# Editing a nanobody against an FHA domain

The surface this binder covers is a largely hydrophobic patch of strands, bordered by loops that carry several aspartates. It belongs to an FHA domain-containing protein from Inquilinus sp., and the binder is a 112-residue nanobody.

Target sequence: MGDRVQSIVIGRDERCDLIISSYFASRRHAVVEKRRDRFILTDESSNGTFVVPRQSAEIYLKRESLPLIGRGTISLGAAPGGDDAHTIDYAIGPPD

Starting binder: EVQLVESGGGLVQAGGSLRLSCVASGIISLSDYMAWYRQPPGNERDWVATIHVILMYYADSVKGRFTVSRDNAKNTLYLQMNSLEPEDTATYYCWDEKYNIWGQGTLVTVSS

Predicted structure:
Amino acid sequence: MGDRVQSIVIGRDERCDLIISSYFASRRHAVVEKRRDRFILTDESSNGTFVVPRQSAEIYLKRESLPLIGRGTISLGAAPGGDDAHTIDYAIGPPD
Amino acid sequence: EVQLVESGGGLVQAGGSLRLSCVASGIISLSDYMAWYRQPPGNERDWVATIHVILMYYADSVKGRFTVSRDNAKNTLYLQMNSLEPEDTATYYCWDEKYNIWGQGTLVTVSS
Repeated sequence: MGDRVQSIVIGRDERCDLIISSYFASRRHAVVEKRRDRFILTDESSNGTFVVPRQSAEIYLKRESLPLIGRGTISLGAAPGGDDAHTIDYAIGPPD
Repeated sequence: EVQLVESGGGLVQAGGSLRLSCVASGIISLSDYMAWYRQPPGNERDWVATIHVILMYYADSVKGRFTVSRDNAKNTLYLQMNSLEPEDTATYYCWDEKYNIWGQGTLVTVSS
């Protein structure tokens, strides 16, 4: 990827870069930022953000940051396993 | 002039797989925000999948079966479609948010 994208704002608000229509998501829920050679996910929400890296345990973020590595899923405001409509996949690096 | 051209559609039996391609021309690199839509015969165009840099998001009806990806070296967006069902029959379009343009579409027919 080039240096064109500095951040991706995720949330319910129509002005977000990635709009997720979820009852549990905040208007401005989370931000994925490119910092040099990394992508950093930062939670800014009321209900938190759940991250499930592939083959790894669930991580809960509340006003915290996490470097995204490899592949996995992000769920806004509710734990995965219920309504997958608010789950976002991420993938960094070559396919498996 | 930026143009999108889809390919890879065809006739496939239920349970089969297809990979659709969307080649972009007239640009140096793919836009960061692109999507796949589909239009079943006689119906409205429905959202299928979105790719935004490293993030991918899918309609409920295709989650777990379809994978969107890109190859920047080839200026190509892909949709890998697995476990195809008759209700997946549609013309598939790629869409580029930056230029707000659509490709011509590629027809996928899934038979039982």

Numbering runs sequentially along each chain rather than following an antibody scheme. Every structure and binding outcome here is computed, and none is measured.

The starting binder makes contact mostly through CDR2. Its residues 52 to 55 lie against target side chains including Ile8, Leu18, Phe39 and Ile88, while the backbones of its Ile54 and Met56 hydrogen-bond to those of target Ala91 and Asp89. This design is the first running best, and each trial edits the running best and is compared with it.

## Trial 1: Y33P+L55G

Given Y33P+L55G, predicted binding drops sharply, and no reliable pose emerges. Binder Tyr33 in CDR1 only grazes target Asp17, but binder Leu55 nestles among target Ile8, Ile10, Leu18, Val32 and Ile88. Glycine probably leaves that hydrophobic pocket empty, though proline could also distort CDR1. Neither edit is kept.

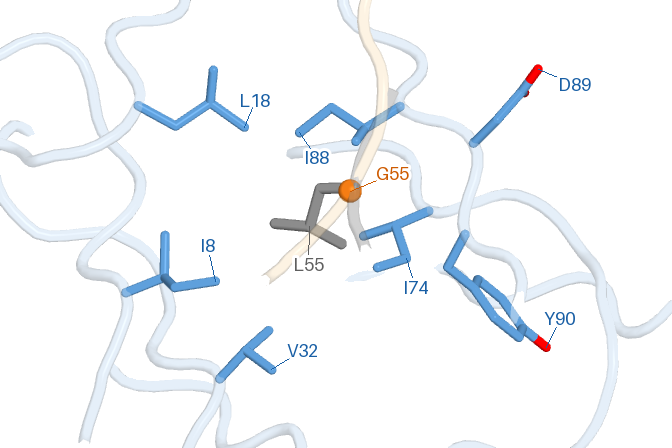
L55G, overlaid on the earlier pose near target Ile8, Leu18, Val32 and Ile88, with the old side chain gray, the new one orange and target residues blue. Here and below, any dashes link polar atoms that lie close in one sampled model; the text goes by what most predictions agree on, which may be fewer bonds.

## Trial 2: L55Y+Y57F

Following L55Y+Y57F, the binder is expected to bind far less tightly, again without a dependable pose. Tyrosine may be too bulky and polar for the pocket Leu55 occupies. Binder Tyr57 touches target Ile20 and hydrogen-bonds to the backbone of target Ala85, and phenylalanine lacks its hydroxyl. The pair is discarded.

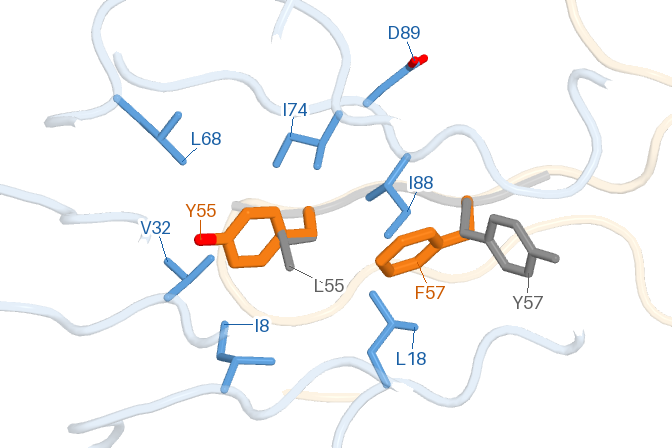
L55Y+Y57F, overlaid on the earlier pose near target Leu18, Val32 and Ile88.

## Trial 3: L30Y+M56R

With L30Y+M56R, the modelled binder binds about as before. Binder position 30 in CDR1 makes no lasting contact as either residue. Binder Met56 rests against target Asp89, Tyr90 and Ala91. Arginine keeps the backbone bond to Asp89 and the contact with Ala91, and trades the remaining packing for a hydrogen bond to the Ala91 backbone. The exchange appears even, so the running best stands.

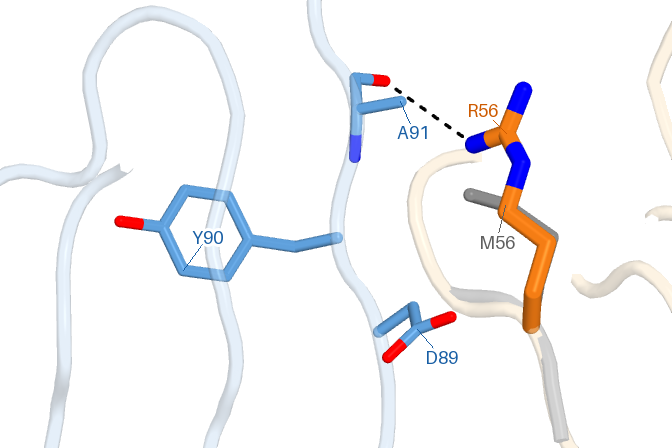
M56R beside target Asp89, Tyr90 and Ala91.

## Trial 4: M56L+Y57H

Predicted binding rises with M56L+Y57H. Binder Leu56 retains the backbone bond and packing with target Asp89, though it no longer reaches Tyr90 or Ala91. Binder His57 gives up tyrosine's bond to target Ala85 but now touches target Ile88 as well as Ile20. The smaller ring may sit more snugly, although either edit could supply the gain. This becomes the running best.

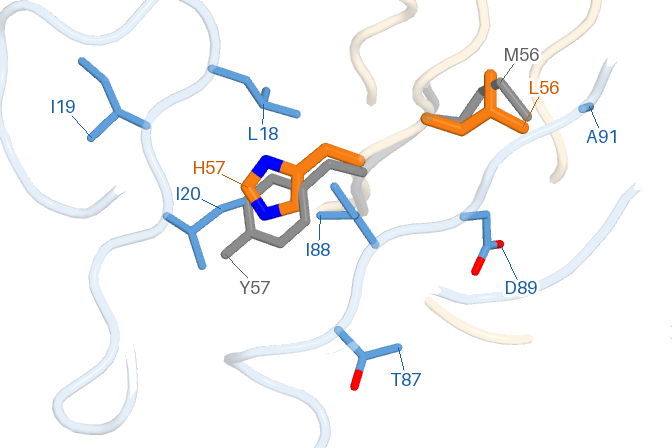
M56L+Y57H near target Ile20, Ile88 and Asp89.

## Trial 5: Y33L+H52L

After Y33L+H52L, the binder is predicted to bind more tightly. Binder Leu33, like tyrosine, only brushes target Asp17. Binder Leu52 preserves histidine's contacts with target Ile8 and Asp17 and adds Leu18, while binder Leu55 loses touch with Ile8. A nonpolar side chain plausibly suits this edge of the hydrophobic patch, though the edits are not tested separately. Both are carried forward.

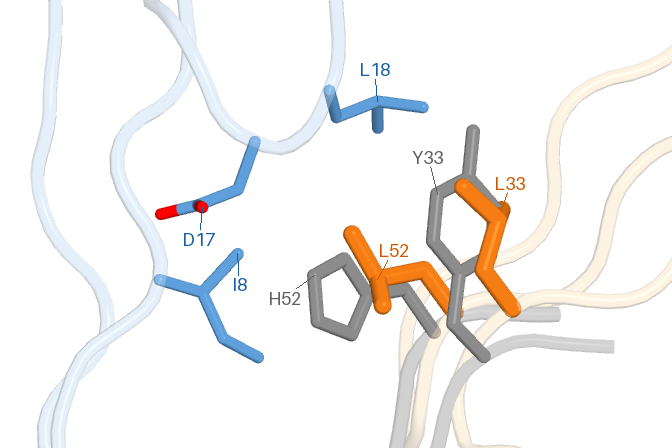
Y33L+H52L near target Ile8, Asp17 and Leu18.

## Trial 6: S29A+V53I

Carrying S29A+V53I, the binder binds about as readily in the prediction. Binder position 29 stays clear of the target. Binder Ile53 keeps valine's contacts with target Ile8 and Phe39 and extends to Gln6, which also gains a hydrogen bond from binder Asp32. The added contacts bring no evident benefit, and the edits are left behind.

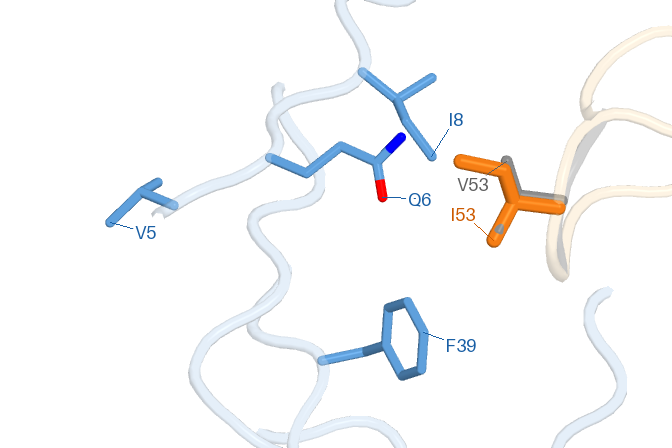
V53I beside target Gln6, Ile8 and Phe39.

## Trial 7: I54L+Y58G

Computed binding falls steeply with I54L+Y58G. Binder Leu54 maintains isoleucine's contacts with target Phe39 and Ile92 and its backbone bond to Ala91, and adds Leu68 and Tyr90. Binder Gly58 loses tyrosine's faint contact with target Asp89, and binder His57 parts from target Ile88. Glycine may loosen the segment, or leucine may fit poorly despite touching more. Neither is retained.

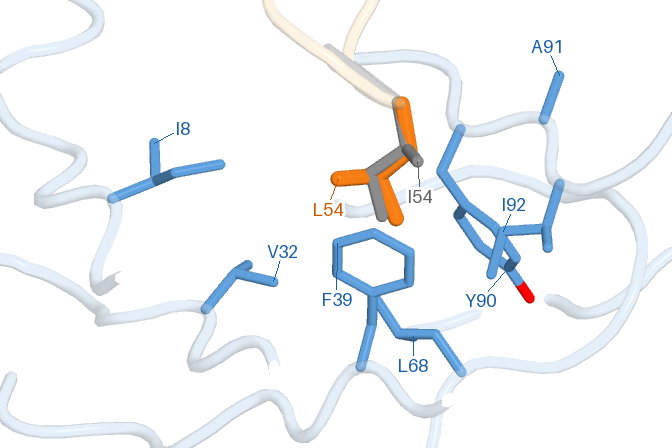
I54L among target Phe39, Leu68, Tyr90 and Ile92.

## Trial 8: I54L+L55I

Following I54L+L55I, the binder is expected to hold the target much less tightly. Binder Leu54 keeps the old contacts and adds target Val32. Binder Ile55 still meets target Leu18 and Ile88 but loses Ile10 and Val32, and binder Leu52 loses target Leu18. The swap leaves composition unchanged, which suggests that shape matters: isoleucine branches nearer the backbone and may not reach as deep. The running best stays.

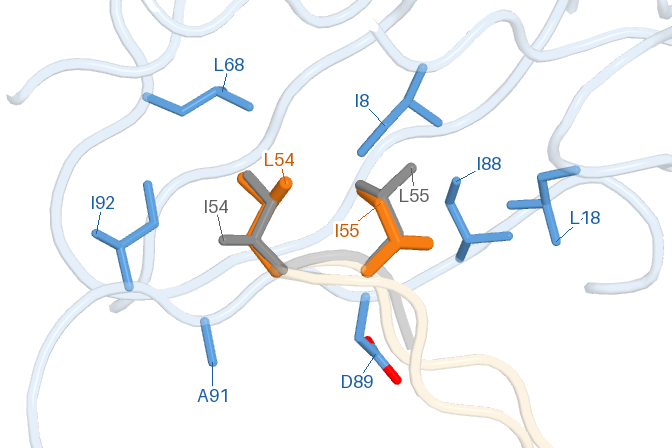
I54L+L55I near target Leu18, Ile88 and Ile92.

## Trial 9: L33F+L56D

With L33F+L56D, the modelled binder binds far less readily. Binder Phe33 just skims target Asp17, as leucine does. Binder Asp56 keeps the backbone bond to target Asp89 but loses the packing, and puts a negative charge by an acidic residue, a likely penalty. Binder Leu55 exchanges target Val32 for Ile8 and Tyr90, and binder His57 loses target Ile88. The pair is dropped.

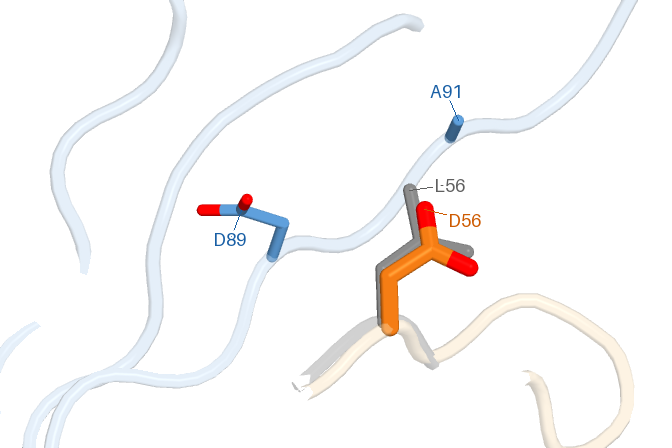
L56D beside target Asp89 and Ala91.

## Trial 10: I54W+H57F

Given I54W+H57F, predicted binding stays roughly level, but the pose changes. Binder Trp54 lies against target Lys34, Asp37, Phe39 and Gly93 to Pro95, its backbone now bonding to Gly93 instead of Ala91. Binder Phe57 leaves target Ile20 for the pocket around Leu18, Val32 and Ile88, which binder Leu55 fills in the running best. The pocket seems able to accept a ring in another arrangement, but with no gain the edits are not adopted.

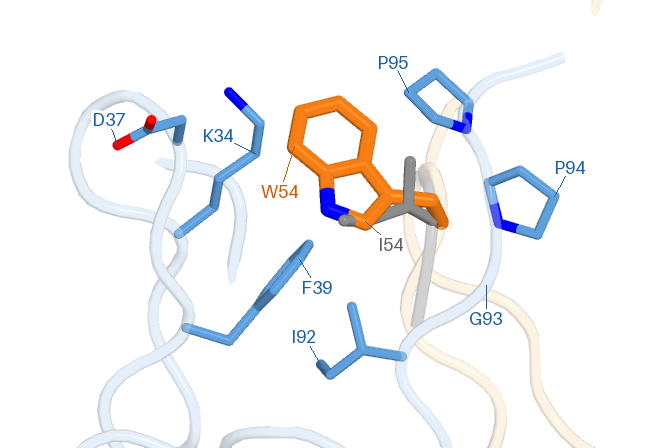
I54W near target Lys34, Phe39, Gly93 and Pro95, with the old binder overlaid on the new pose.

## Trial 11: I54D+L55N

After I54D+L55N, the binder is predicted to bind far more weakly, and its placement is uncertain. Binder Ile54 normally covers target Phe39 and Ile92, with Leu55 in the neighbouring pocket. Burying charged or polar replacements there would probably cost their hydrogen bonds to water with little in return. Both are discarded.

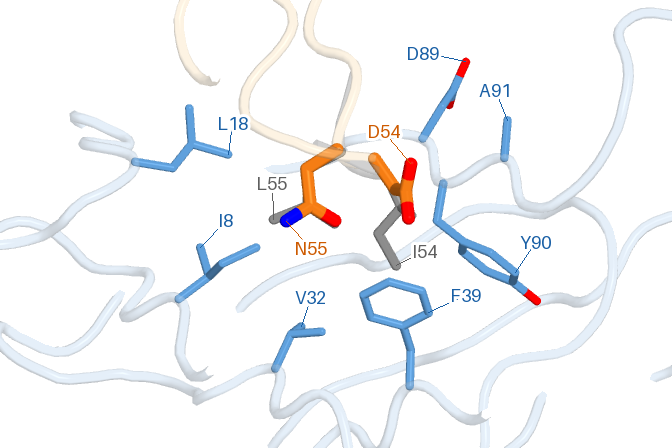
I54D+L55N, overlaid on the earlier pose near target Leu18, Val32 and Phe39.

## Trial 12: D32Q+L56N

Bearing D32Q+L56N, the binder binds less readily in the model. Binder Gln32 reaches target Val5, whereas aspartate has no stable contact. Binder Asn56 holds the backbone bond to target Asp89 but loses the packing. Binder Leu55 and His57 lose target Val32 and Ile88 respectively, and binder Asp60 nears the like-charged target Asp83. The resemblance to trial 9 suggests that short polar side chains serve position 56 poorly even when uncharged. The running best is unchanged.

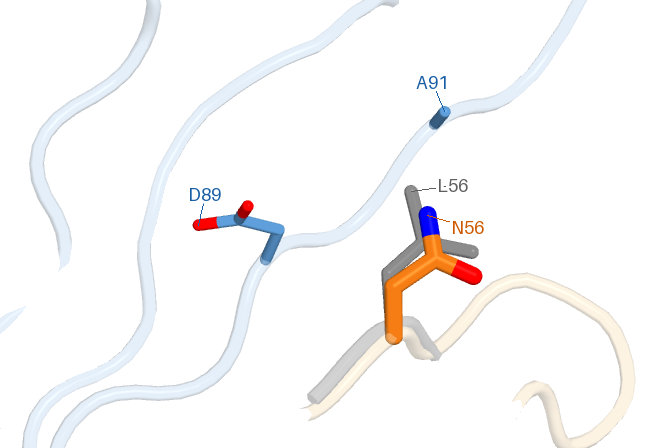
L56N beside target Asp89 and Ala91.

## Trial 13: I54R+H57W

Predicted binding drops heavily with I54R+H57W, and the binder shifts pose. Binder Arg54 loses target Phe39, lies along Ile92 and Gly93, and bonds to the Gly93 backbone. Binder Trp57 moves into the pocket lined by target Ile10, Leu18, Val32 and Ile88. This resembles trial 10, so the poorer result may reflect the lost Phe39 contact or the larger ring. Neither edit is kept.

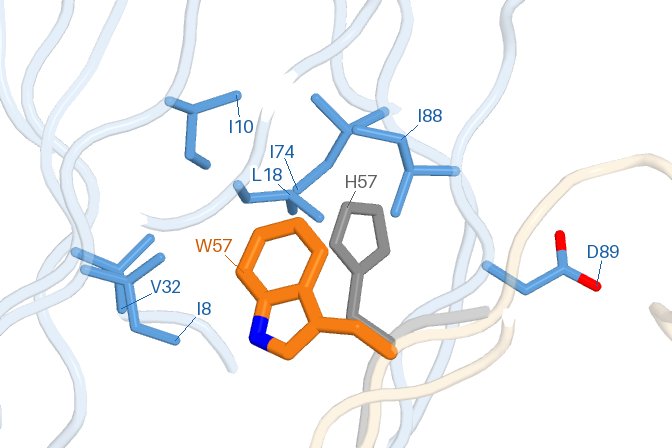
H57W among target Ile10, Leu18, Val32 and Ile88, with the old binder overlaid on the new pose.

## Trial 14: D32N+I54T

Following D32N+I54T, the binder is expected to bind much less tightly. Binder position 32 has no lasting contact either way, and binder Thr54 keeps isoleucine's partners, target Phe39, Ala91 and Ile92. Binder His57 loses target Ile88, while binder Leu55 and Tyr58 gain target Ile8 and Asp89 respectively. These contacts hardly explain so large a drop, though threonine offers less nonpolar surface. The pair is set aside.

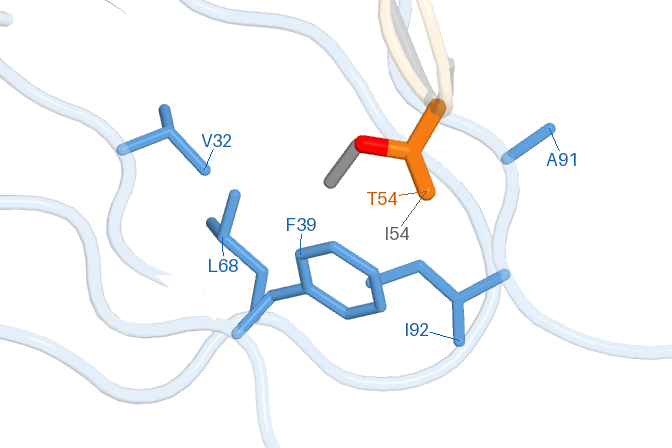
I54T beside target Phe39, Ala91 and Ile92.

## Trial 15: L56Y+H57F

With L56Y+H57F, the modelled binder binds far less readily. Binder Tyr56 keeps its hold on target Asp89 and adds Tyr90 and Ala91, while binder Phe57 adds target Leu18 to Ile20 and Ile88. Binder Leu55, however, loses target Val32. The two rings may keep that leucine from seating fully, but the cause is unclear. The edits are not carried forward.

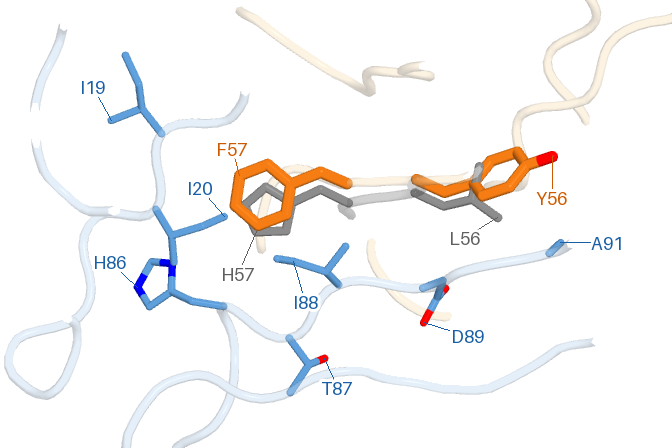
L56Y+H57F near target Ile20, Ile88, Asp89 and Ala91.

## Trial 16: L30P+K98P

Given L30P+K98P, predicted binding rises. Neither binder position, 30 in CDR1 or 98 in CDR3, touches the target consistently before or after. The only new feature is an unfavorable approach of binder Asp60 to target Asp83, so contacts do not explain the gain. Prolines may stiffen the loops, and K98P removes a positive charge that lies near target Arg4 in the starting design. This becomes the running best.

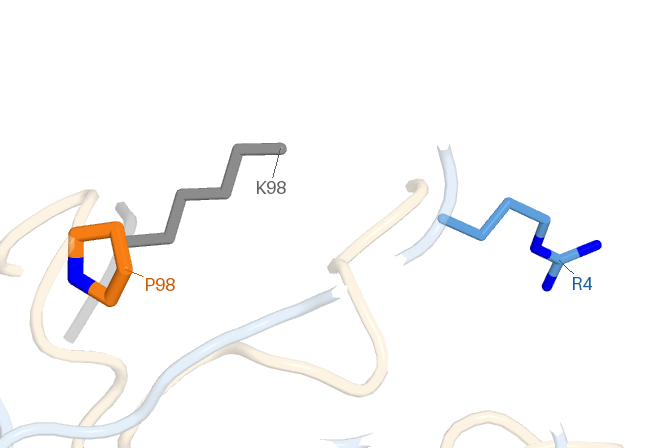
K98P with target Arg4.

## Trial 17: I54R+L55M

After I54R+L55M, the binder is predicted to bind far less tightly, and no trustworthy pose is found. Arginine puts a charge where binder Ile54 meets target Phe39 and Ile92. Methionine is hydrophobic but lacks the branched shape of binder Leu55. Either could unsettle the interface, and both are dropped.

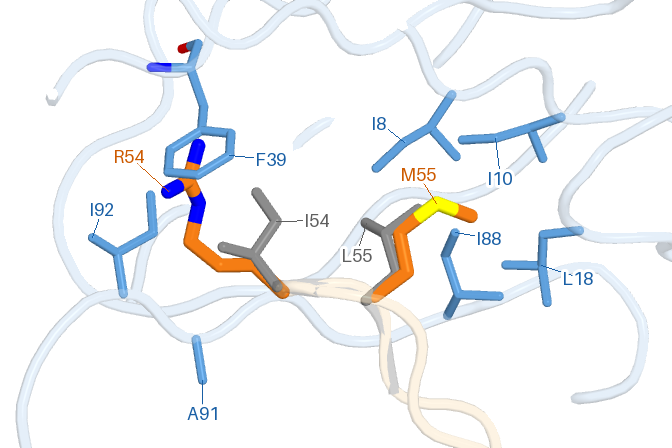
I54R+L55M, overlaid on the earlier pose near target Ile10, Leu18, Phe39 and Ile92.

## Trial 18: S31Y+L52F

Carrying S31Y+L52F, the binder binds less readily in the prediction. Binder Tyr31 trades serine's hydrogen bond to target Gln6 for one to Lys34 and a contact with Val5. Binder Phe52 keeps target Ile8 and Asp17 but loses Leu18, while binder Leu55 regains Ile8. Phenylalanine thus repeats the contacts of the original histidine, hinting that rings fit here less well than leucine. The running best stands.

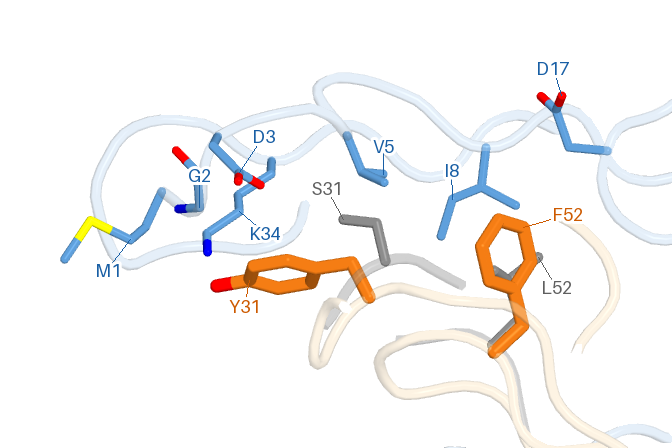
S31Y+L52F near target Val5, Ile8, Asp17 and Lys34.

## What the target wants from a binder

The overall best is the design from trial 16, carrying L30P+Y33L+H52L+M56L+Y57H+K98P. It is predicted to bind far better than the start, with a confidently modelled interface.

Final binder: EVQLVESGGGLVQAGGSLRLSCVASGIISPSDLMAWYRQPPGNERDWVATILVILLHYADSVKGRFTVSRDNAKNTLYLQMNSLEPEDTATYYCWDEPYNIWGQGTLVTVSS

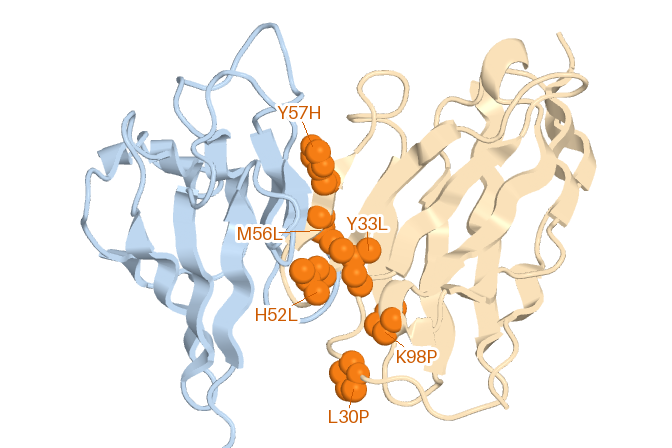
The whole final complex, with the target pale blue, the binder pale orange and side chains that differ from the start as orange spheres.

The predictions favor a hydrophobic CDR2 whose backbone pairs with target Asp89 and Ala91. At its centre they favor binder Leu55 in the pocket of target Ile10, Leu18, Val32 and Ile88, and binder Ile54 against target Phe39 and Ile92. Every variant replacing Leu55 fares far worse, as does every one replacing Ile54 except the rearranged tryptophan design, although each carries a second edit.

Around that core, the favored binder has Leu52 reaching target Leu18, valine or isoleucine at 53, and Leu56 against target Asp89. Its compact His57 touches target Ile20 and Ile88 and, in the final model, hydrogen-bonds to the Ala85 backbone, while its Ser31 bonds to target Gln6. Prolines at binder positions 30 and 98 are favored as a pair, for uncertain reasons.

The predictions argue against polar or charged residues at binder positions 54 and 55, short polar ones at 56, and adding bulky rings simply to touch more of the target.